Student: The target is the RhuM protein from Bacteroidales, possibly just one domain of it.

Target sequence: MKRGIIIIENKTVSVTGNEVWMTATEIAGLFHAGVPAVNAAIKAVRKSDVLNDYEVCRYMRLENGLHADVYALEIIIPIAFRLNTYCTHVFRRWWKTEKYGRKL

Starting minibinder sequence: SVEEQLEELVEDGDKFLEIAETDPEEAVEGLGGLAAIMRELARANPDDPEVQRQARRLLRAYRRVRRRARENQ

Backbone model:
Amino acid sequence: MKRGIIIIENKTVSVTGNEVWMTATEIAGLFHAGVPAVNAAIKAVRKSDVLNDYEVCRYMRLENGLHADVYALEIIIPIAFRLNTYCTHVFRRWWKTEKYGRKL
Amino acid sequence: SVEEQLEELVEDGDKFLEIAETDPEEAVEGLGGLAAIMRELARANPDDPEVQRQARRLLRAYRRVRRRARENQ
């Protein structure tokens, strides 16, 4: 089963694979933000004590054979609201309107 | 404004609650993200009773939907 990766190209958001599990580096690339800013945002979201860490954080073997911490969409969503880049604005609109809007 | 942000979060929360019966894992995912955002809004606005009330309501709803989804796995 392939972990899901969110990609923004121009104004289009797409998800590869299945369940979203992204490294801090991949999230930084997604939002065009620095890795330190993403790591700080992850720490802040986890401190909110709303999410169960074991459900939204994993230590996973990646496709390149190395292991890394990966984060679920429940963490990525609030990161997009903490950071202010072109890509976080694209992501926020997609999440609210396109990913879940059809199901209503 | 805080009022506009709160209204939007409440509206989005209600939408995810509607799909919880048919798509529980997507509902958990969406509600989890919203609950984290609402917690931040509540912490930034400790003296706003409506923000506090809605934050508690959303968090309880998220935990309930999450628990039900877990019981079916």

Tutor: All the structures and outcomes we discuss are computed, and none comes from an experiment.

Student: What does Leu9Ile do to the binder?

Tutor: It is predicted to impair binding severely. Neither side chain, in helix 1, holds a steady contact with the target, and the binder's Ala36 even gains packing against the target's Leu51. The contacts don't explain the loss. The starting design remains the parent sequence, on which mutants are built until one beats it.

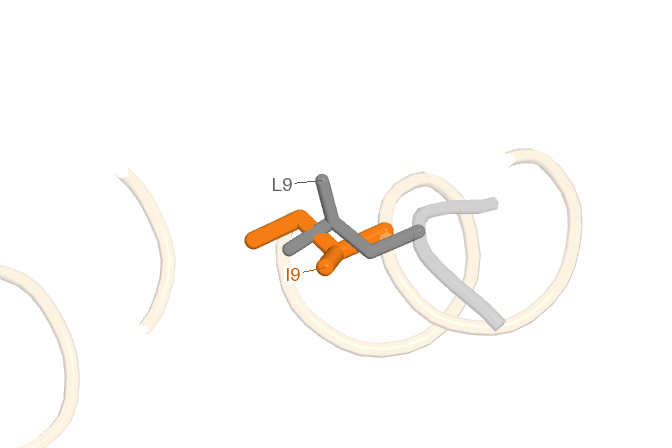
Leu9Ile, with the old side chain in gray and the new in orange; target residues, otherwise blue, are too distant to be drawn. Here and below, any dashes link polar atoms that lie close in one sampled model; the text goes by what most predictions agree on, which may be fewer bonds.

Student: What about Glu26Tyr, in helix 2?

Tutor: Predicted binding is impaired. The glutamate packs against the target's Lys103 and forms a salt bridge with it. Tyrosine keeps the packing and hydrogen-bonds to the backbone of the target's Lys99, but it is uncharged. The new bond apparently doesn't repay the lost charge pair, so Glu26 stays.

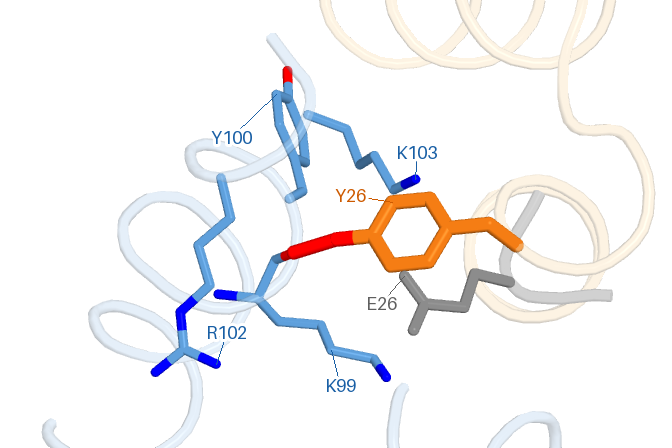
Glu26Tyr with target residues Lys99, Tyr100, Arg102 and Lys103.

Student: And Tyr62Trp, in helix 3?

Tutor: This is predicted to impair binding greatly. Tyr62 rests on Val50 and Leu51, a hydrophobic patch in a target loop. The mutant has no reliable placement on the target, so I can only suggest that the larger ring fits poorly there.

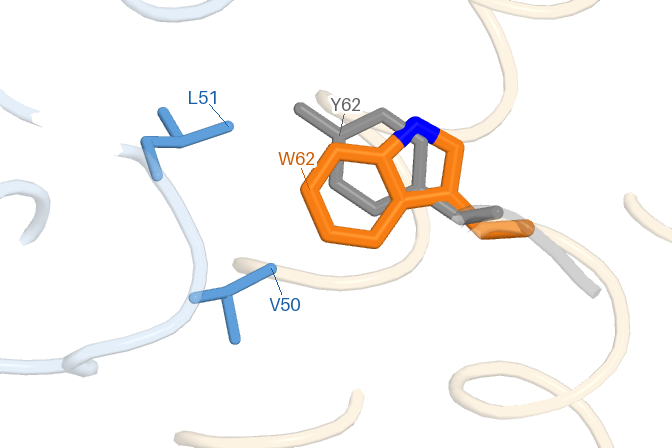
Tyr62Trp with the target's Val50 and Leu51.

Student: How does Gly33Met with Leu34Trp fare?

Tutor: The prediction is for badly impaired binding. In helix 2 of the parent sequence, Gly33 grazes the target's Glu74, Ile77 and Pro78, while Leu34 lies against its Trp95. The mutant's docking is uncertain. Two bulkier neighbours may crowd this surface, though neither can be blamed individually.

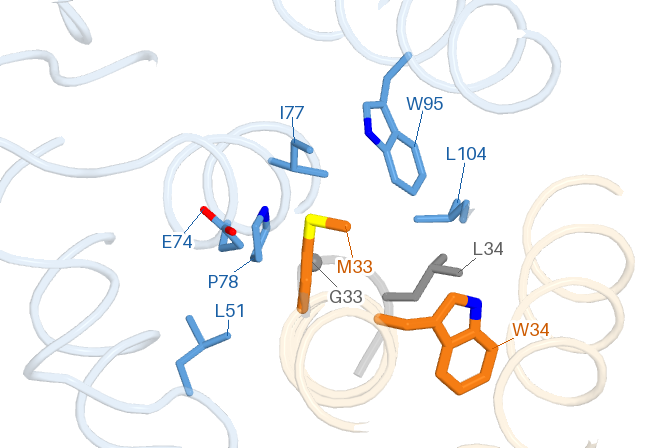
Gly33Met and Leu34Trp with nearby target residues, including Ile77, Pro78 and Trp95.

Student: What happens with Arg66Tyr?

Tutor: It too is expected to impair binding sharply. Arg66, in helix 3, only brushes the target's Val50, Asn52 and Glu55, and no dependable complex emerges with tyrosine. A rigid, neutral ring may suit this partly acidic spot less than a flexible, positive chain, but such light contacts leave the cause unclear.

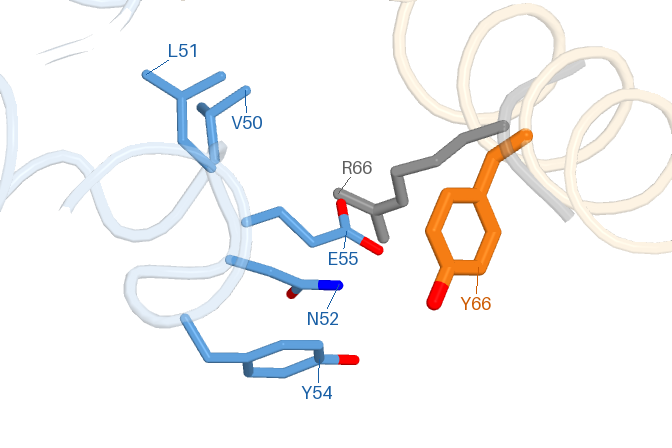
Arg66Tyr laid onto the parent sequence's pose, near the target's Val50, Asn52 and Glu55.

Student: What about Glu29Ala together with Arg70Lys?

Tutor: Binding is predicted to be heavily impaired. Glu29, in helix 2, packs against the target's Leu73 and Glu74 and pairs with its Lys99, despite the like charge of Glu74. Arg70, in helix 3, hydrogen-bonds to the target's Tyr54 and pairs with its Glu55. The mutant finds no convincing position. Alanine cannot form a salt bridge and lysine offers fewer hydrogen-bond donors than arginine, so either could be responsible.

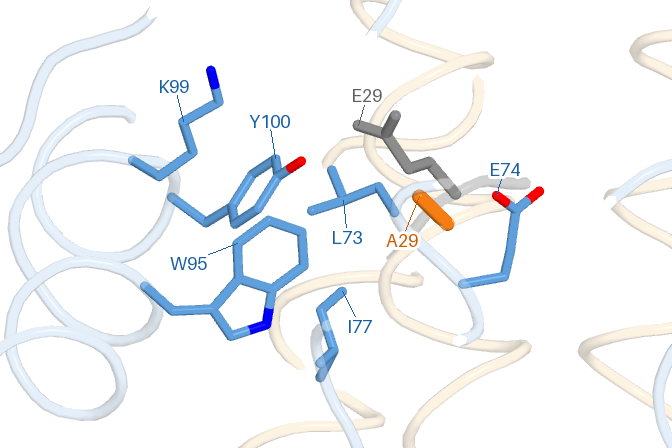
Glu29Ala with surrounding target residues, including Leu73, Glu74 and Lys99.

Student: And Lys15Met, in helix 1?

Tutor: Predicted binding is essentially unchanged. Lysine lies against the target's Leu104, whereas methionine lies against its Arg102. The backbone of binder Gly30 gains a hydrogen bond to the target's Tyr100, while binder Ile19, Asp23 and Glu26 lose contacts with Lys103. These changes may cancel out, and the parent sequence stays as it is.

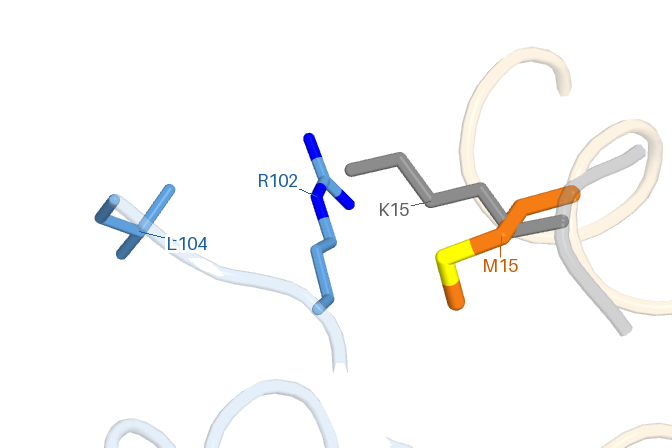
Lys15Met with the target's Arg102 and Leu104.

Student: What do Asp23Glu and Gly33Ala do together?

Tutor: They are predicted to improve binding greatly. In the binder loop after helix 1, the longer Glu23 keeps the aspartate's salt bridge to the target's Lys103 and also packs against it. Ala33 sits against the target's Ile77 and Pro78, which glycine hardly reaches. Its methyl group plausibly fills a small gap, and alanine also favors a helix more than glycine does. The credit is shared, and this mutant becomes the parent sequence.

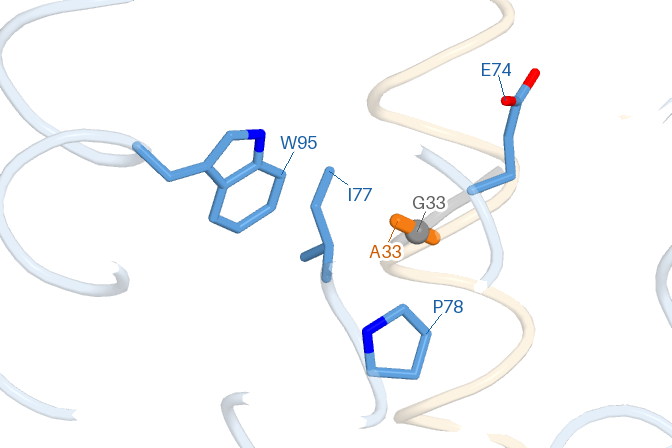
Gly33Ala with the target's Glu74, Ile77, Pro78 and Trp95.

Student: On that background, what does Lys15Ile do?

Tutor: It impairs binding in the prediction. The side chain trades the target's Leu104 for Arg102, and binder Glu23 and Glu26 lose their salt bridges to Lys103. Methionine also shifts these contacts without a penalty, so the difference may lie in isoleucine's stiffer, branched shape. Lys15 is kept.

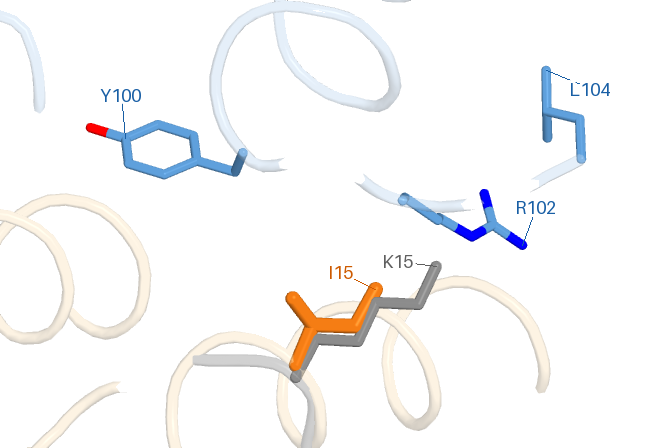
Lys15Ile with the target's Tyr100, Arg102 and Leu104.

Student: How about Asp12Leu, also in helix 1?

Tutor: That is predicted to improve binding. The aspartate's salt bridge to the target's Lys96 gives way to leucine packing on its Trp95. Binder Glu8, already paired with Lys96, now packs against it too. A nonpolar side chain beside the tryptophan seems worth more than another acid beside the lysine. Leu12 joins Glu23 and Ala33 in the parent sequence.

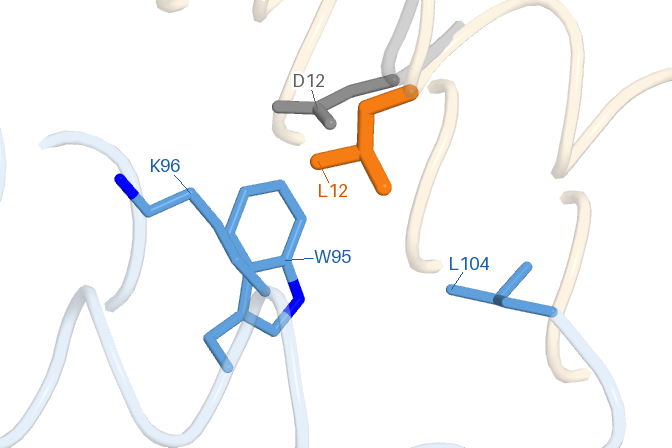
Asp12Leu with the target's Trp95, Lys96 and Leu104.

Student: What comes of Glu29Arg with Glu40Leu?

Tutor: The pair is expected to impair binding. Arg29 still packs on the target's Leu73 and Glu74, but lacks the glutamate's salt bridge to Lys99 and the hydrogen bond it now makes to Tyr100. Further along helix 2, Leu40 reaches the target's Ala44, Val45 and Ser48 and still touches Arg82, but cannot pair with its charge. Broader packing apparently fails to replace these polar interactions, so both glutamates stay.

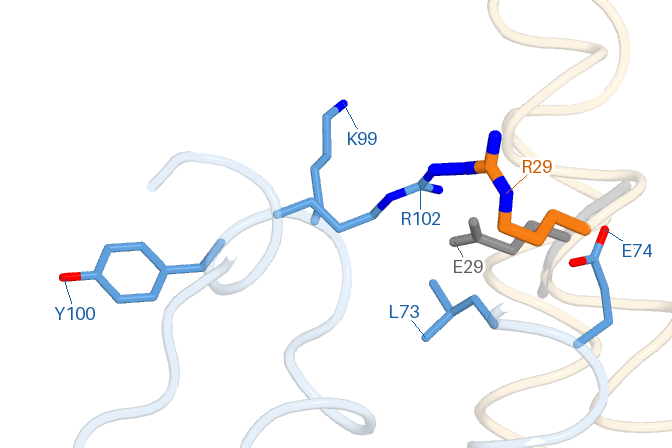
Glu29Arg with nearby target residues, including Leu73, Glu74, Lys99 and Tyr100.

Student: And Phe16Glu with Tyr62Arg?

Tutor: Impaired binding is the prediction here. Phe16, in helix 1, nestles against the target's Trp95, Tyr100 and Leu104. Glutamate leaves Trp95 and Leu104, pairing with Lys99 and hydrogen-bonding to Tyr100. Arg62 keeps touching the target's Val50 and bonds to its backbone, but gives up Leu51. Together, the new polar bonds seem a poor trade for aromatic packing.

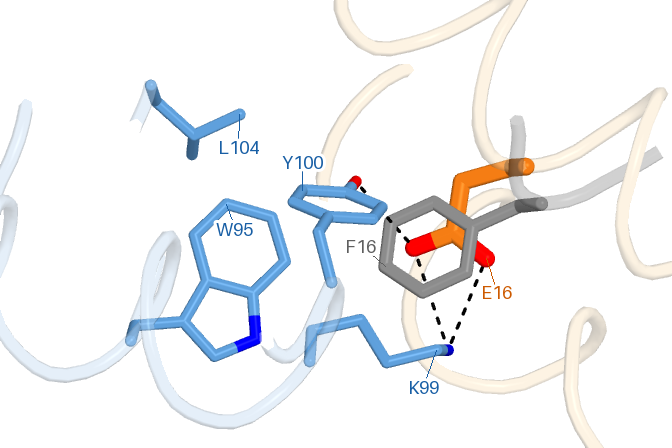
Phe16Glu with the target's Trp95, Lys99, Tyr100 and Leu104.

Student: What about Glu23Asp combined with Arg66Lys?

Tutor: This mutant is predicted to impair binding. Lys66 gains a salt bridge to the target's Glu55, but Asp23 has no lasting hold on Lys103, and binder Glu29 loses its pairing with Lys99. That fits a benefit from glutamate's longer reach at position 23, although the accompanying mutation prevents a clean test.

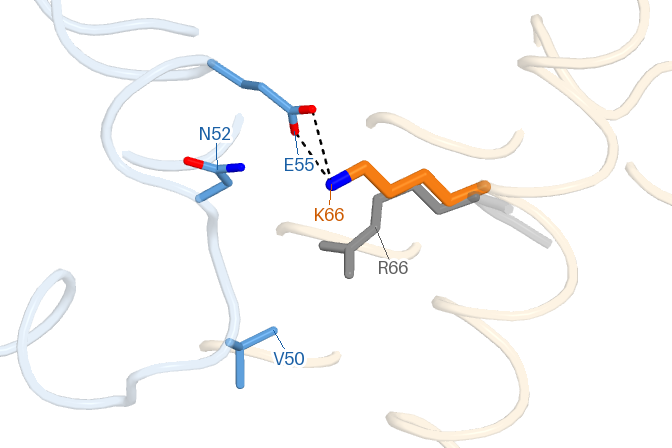
Arg66Lys with the target's Val50, Asn52 and Glu55.

Student: How do Ala35Val and Glu40Tyr, both in helix 2, turn out?

Tutor: They bring a large predicted impairment of binding. Val35 packs on the target's Val50, which alanine only skims, while binder Arg39 loses its packing there. Tyr40 lies against the target's Arg82 without the salt bridge. As with Glu40Leu, the missing acid is a suspect, but valine may also get in the way of Arg39.

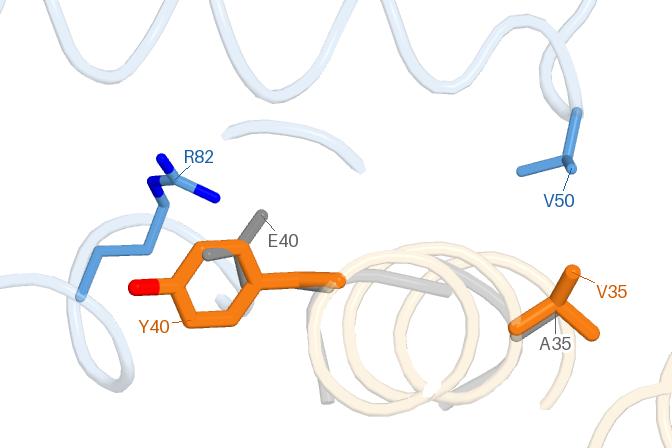
Ala35Val and Glu40Tyr with the target's Val50 and Arg82.

Student: What does Leu9Ile do in the current parent sequence?

Tutor: This time it is predicted to leave binding about the same. Leucine's faint contact with the target's Phe81 disappears, and binder Leu12 moves from the target's Trp95 to Lys96. The mutation isn't adopted. Its earlier penalty may depend on the surrounding sequence or reflect variability in the predictions.

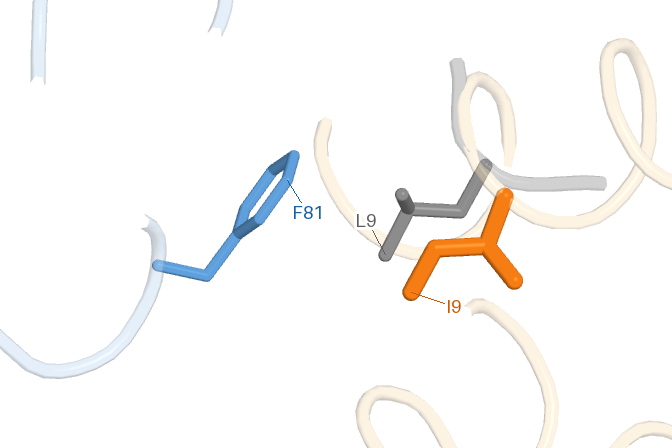
Leu9Ile with the target's Phe81.

Student: And Ala35Asp with Leu59Tyr?

Tutor: Modelled binding is severely impaired. Both positions face the target's Val50, with Ala35 just within reach and Leu59, from helix 3, packed against it. The mutant cannot be placed with any certainty. A charge beside this hydrophobic residue, or a bulkier ring against it, could be the cause.

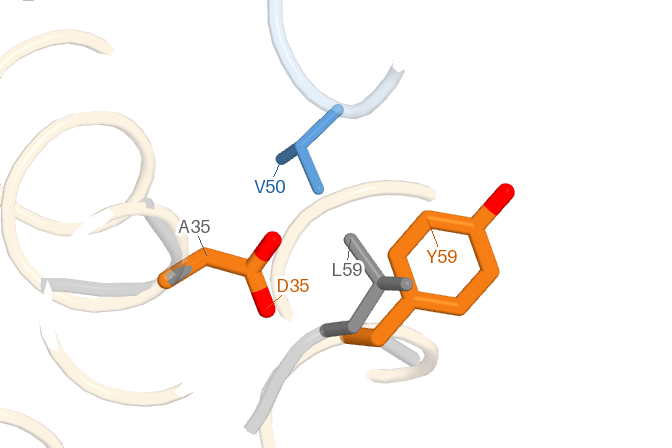
Ala35Asp and Leu59Tyr with the target's Val50.

Student: What about Lys15Ile, now that Leu12 is present?

Tutor: It is predicted to impair binding, this time by a wide margin. Ile15 packs on the target's Lys103 and Leu104, but binder Phe16 and Ile19 lose Leu104, and Leu12 leaves Trp95 for Lys96. The contacts differ from the earlier isoleucine mutant, yet in both the branched side chain seems to unsettle its neighbours.

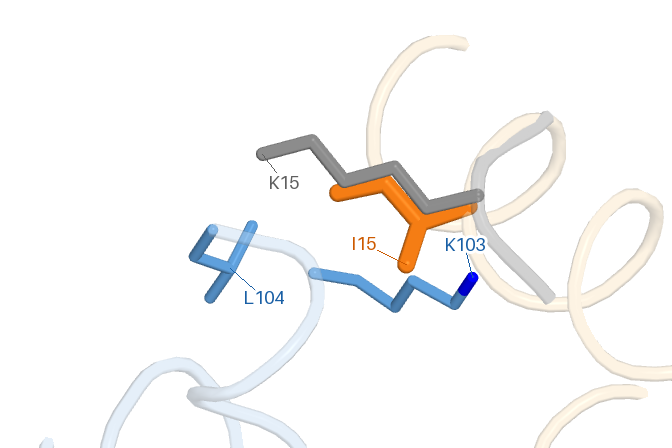
Lys15Ile with the target's Lys103 and Leu104.

Student: What happens when Glu29Arg is paired with Gly32His?

Tutor: Binding is expected to be strongly impaired. In helix 2, Gly32 scarcely meets the target's Val50 and Leu51. Histidine packs against both and against Glu74, and hydrogen-bonds to the Val50 backbone. Arg29 keeps only Glu74. The binder shifts on the target, with its Phe16 and Ile19 losing Leu104, although its Glu23 gains a salt bridge to Arg102. Histidine may wedge the binder out of place, but arginine's share can't be separated.

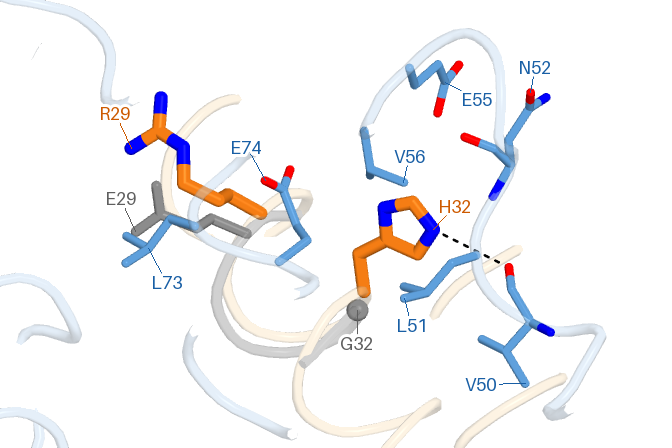
Glu29Arg and Gly32His with nearby target residues, including Val50, Leu51, Leu73 and Glu74.

Student: And Leu9Ile with Arg43Glu?

Tutor: No appreciable change in binding is predicted. Arg43, in helix 2, by now only grazes the target's Lys47, and neither Glu43 nor Ile9 makes a steady contact. Binder Leu12 again swaps Trp95 for Lys96, and Ile19 loses Leu104. The tolerated charge reversal suggests that position 43 contributes little. The parent sequence is unchanged.

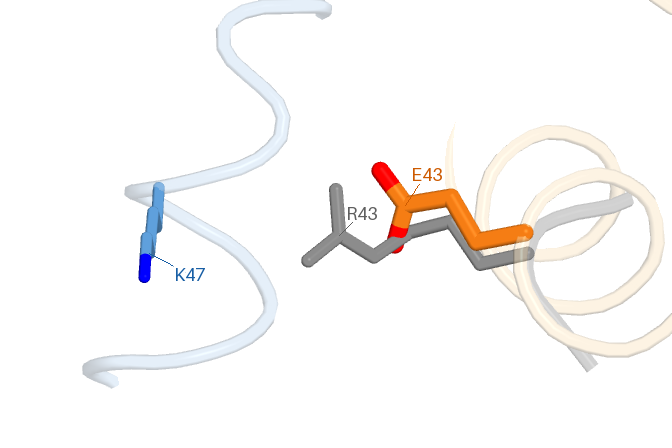
Arg43Glu with the target's Lys47.

Student: Which design is best overall?

Tutor: The one carrying Asp12Leu, Asp23Glu and Gly33Ala. These are predicted to improve binding greatly over the start, and the modelled interface is a confident one.

Final sequence: SVEEQLEELVELGDKFLEIAETEPEEAVEGLGALAAIMRELARANPDDPEVQRQARRLLRAYRRVRRRARENQ

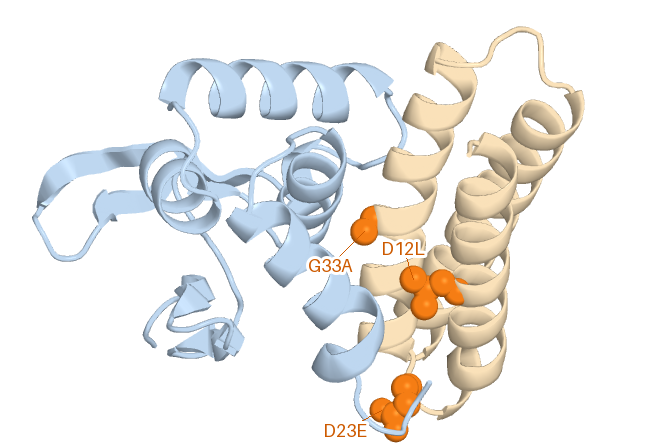
The final complex, with the target in pale blue, the binder in pale orange and the side chains that differ from the start as orange spheres.

Student: So what does this target want from a binder?

Tutor: The predictions favor a closely fitted hydrophobic face with acidic residues around it. Binder Leu12, Phe16, Ile19 and Leu34 cover the target's Trp95, Tyr100 and Leu104. Small Ala33 and Ala36, alongside Ile37, fit the target's Ile77, Pro78 and Phe81. Binder Leu59 and Tyr62 cover the target's Val50 and Leu51 patch, while Arg39 hydrogen-bonds to the backbone of its Ser48.

They also favor glutamates facing the target's positive side chains: binder Glu8 with Lys96, Glu23 and Glu26 with Lys103, Glu29 with Lys99, and Glu40 with Arg82. Position 12 is the exception, doing better with leucine than with an acid. Position 15 accepts long, unbranched lysine or methionine, and position 43 appears permissive.

The predictions argue against isoleucine at 15, tyrosine at 26 or 66, and tryptophan at 62. With less certainty, because those mutations come in pairs, they discourage removing the acids at 29 and 40, putting a charge at 16, or adding bulk at 32 to 35 or 59 beyond alanine's methyl group at 33.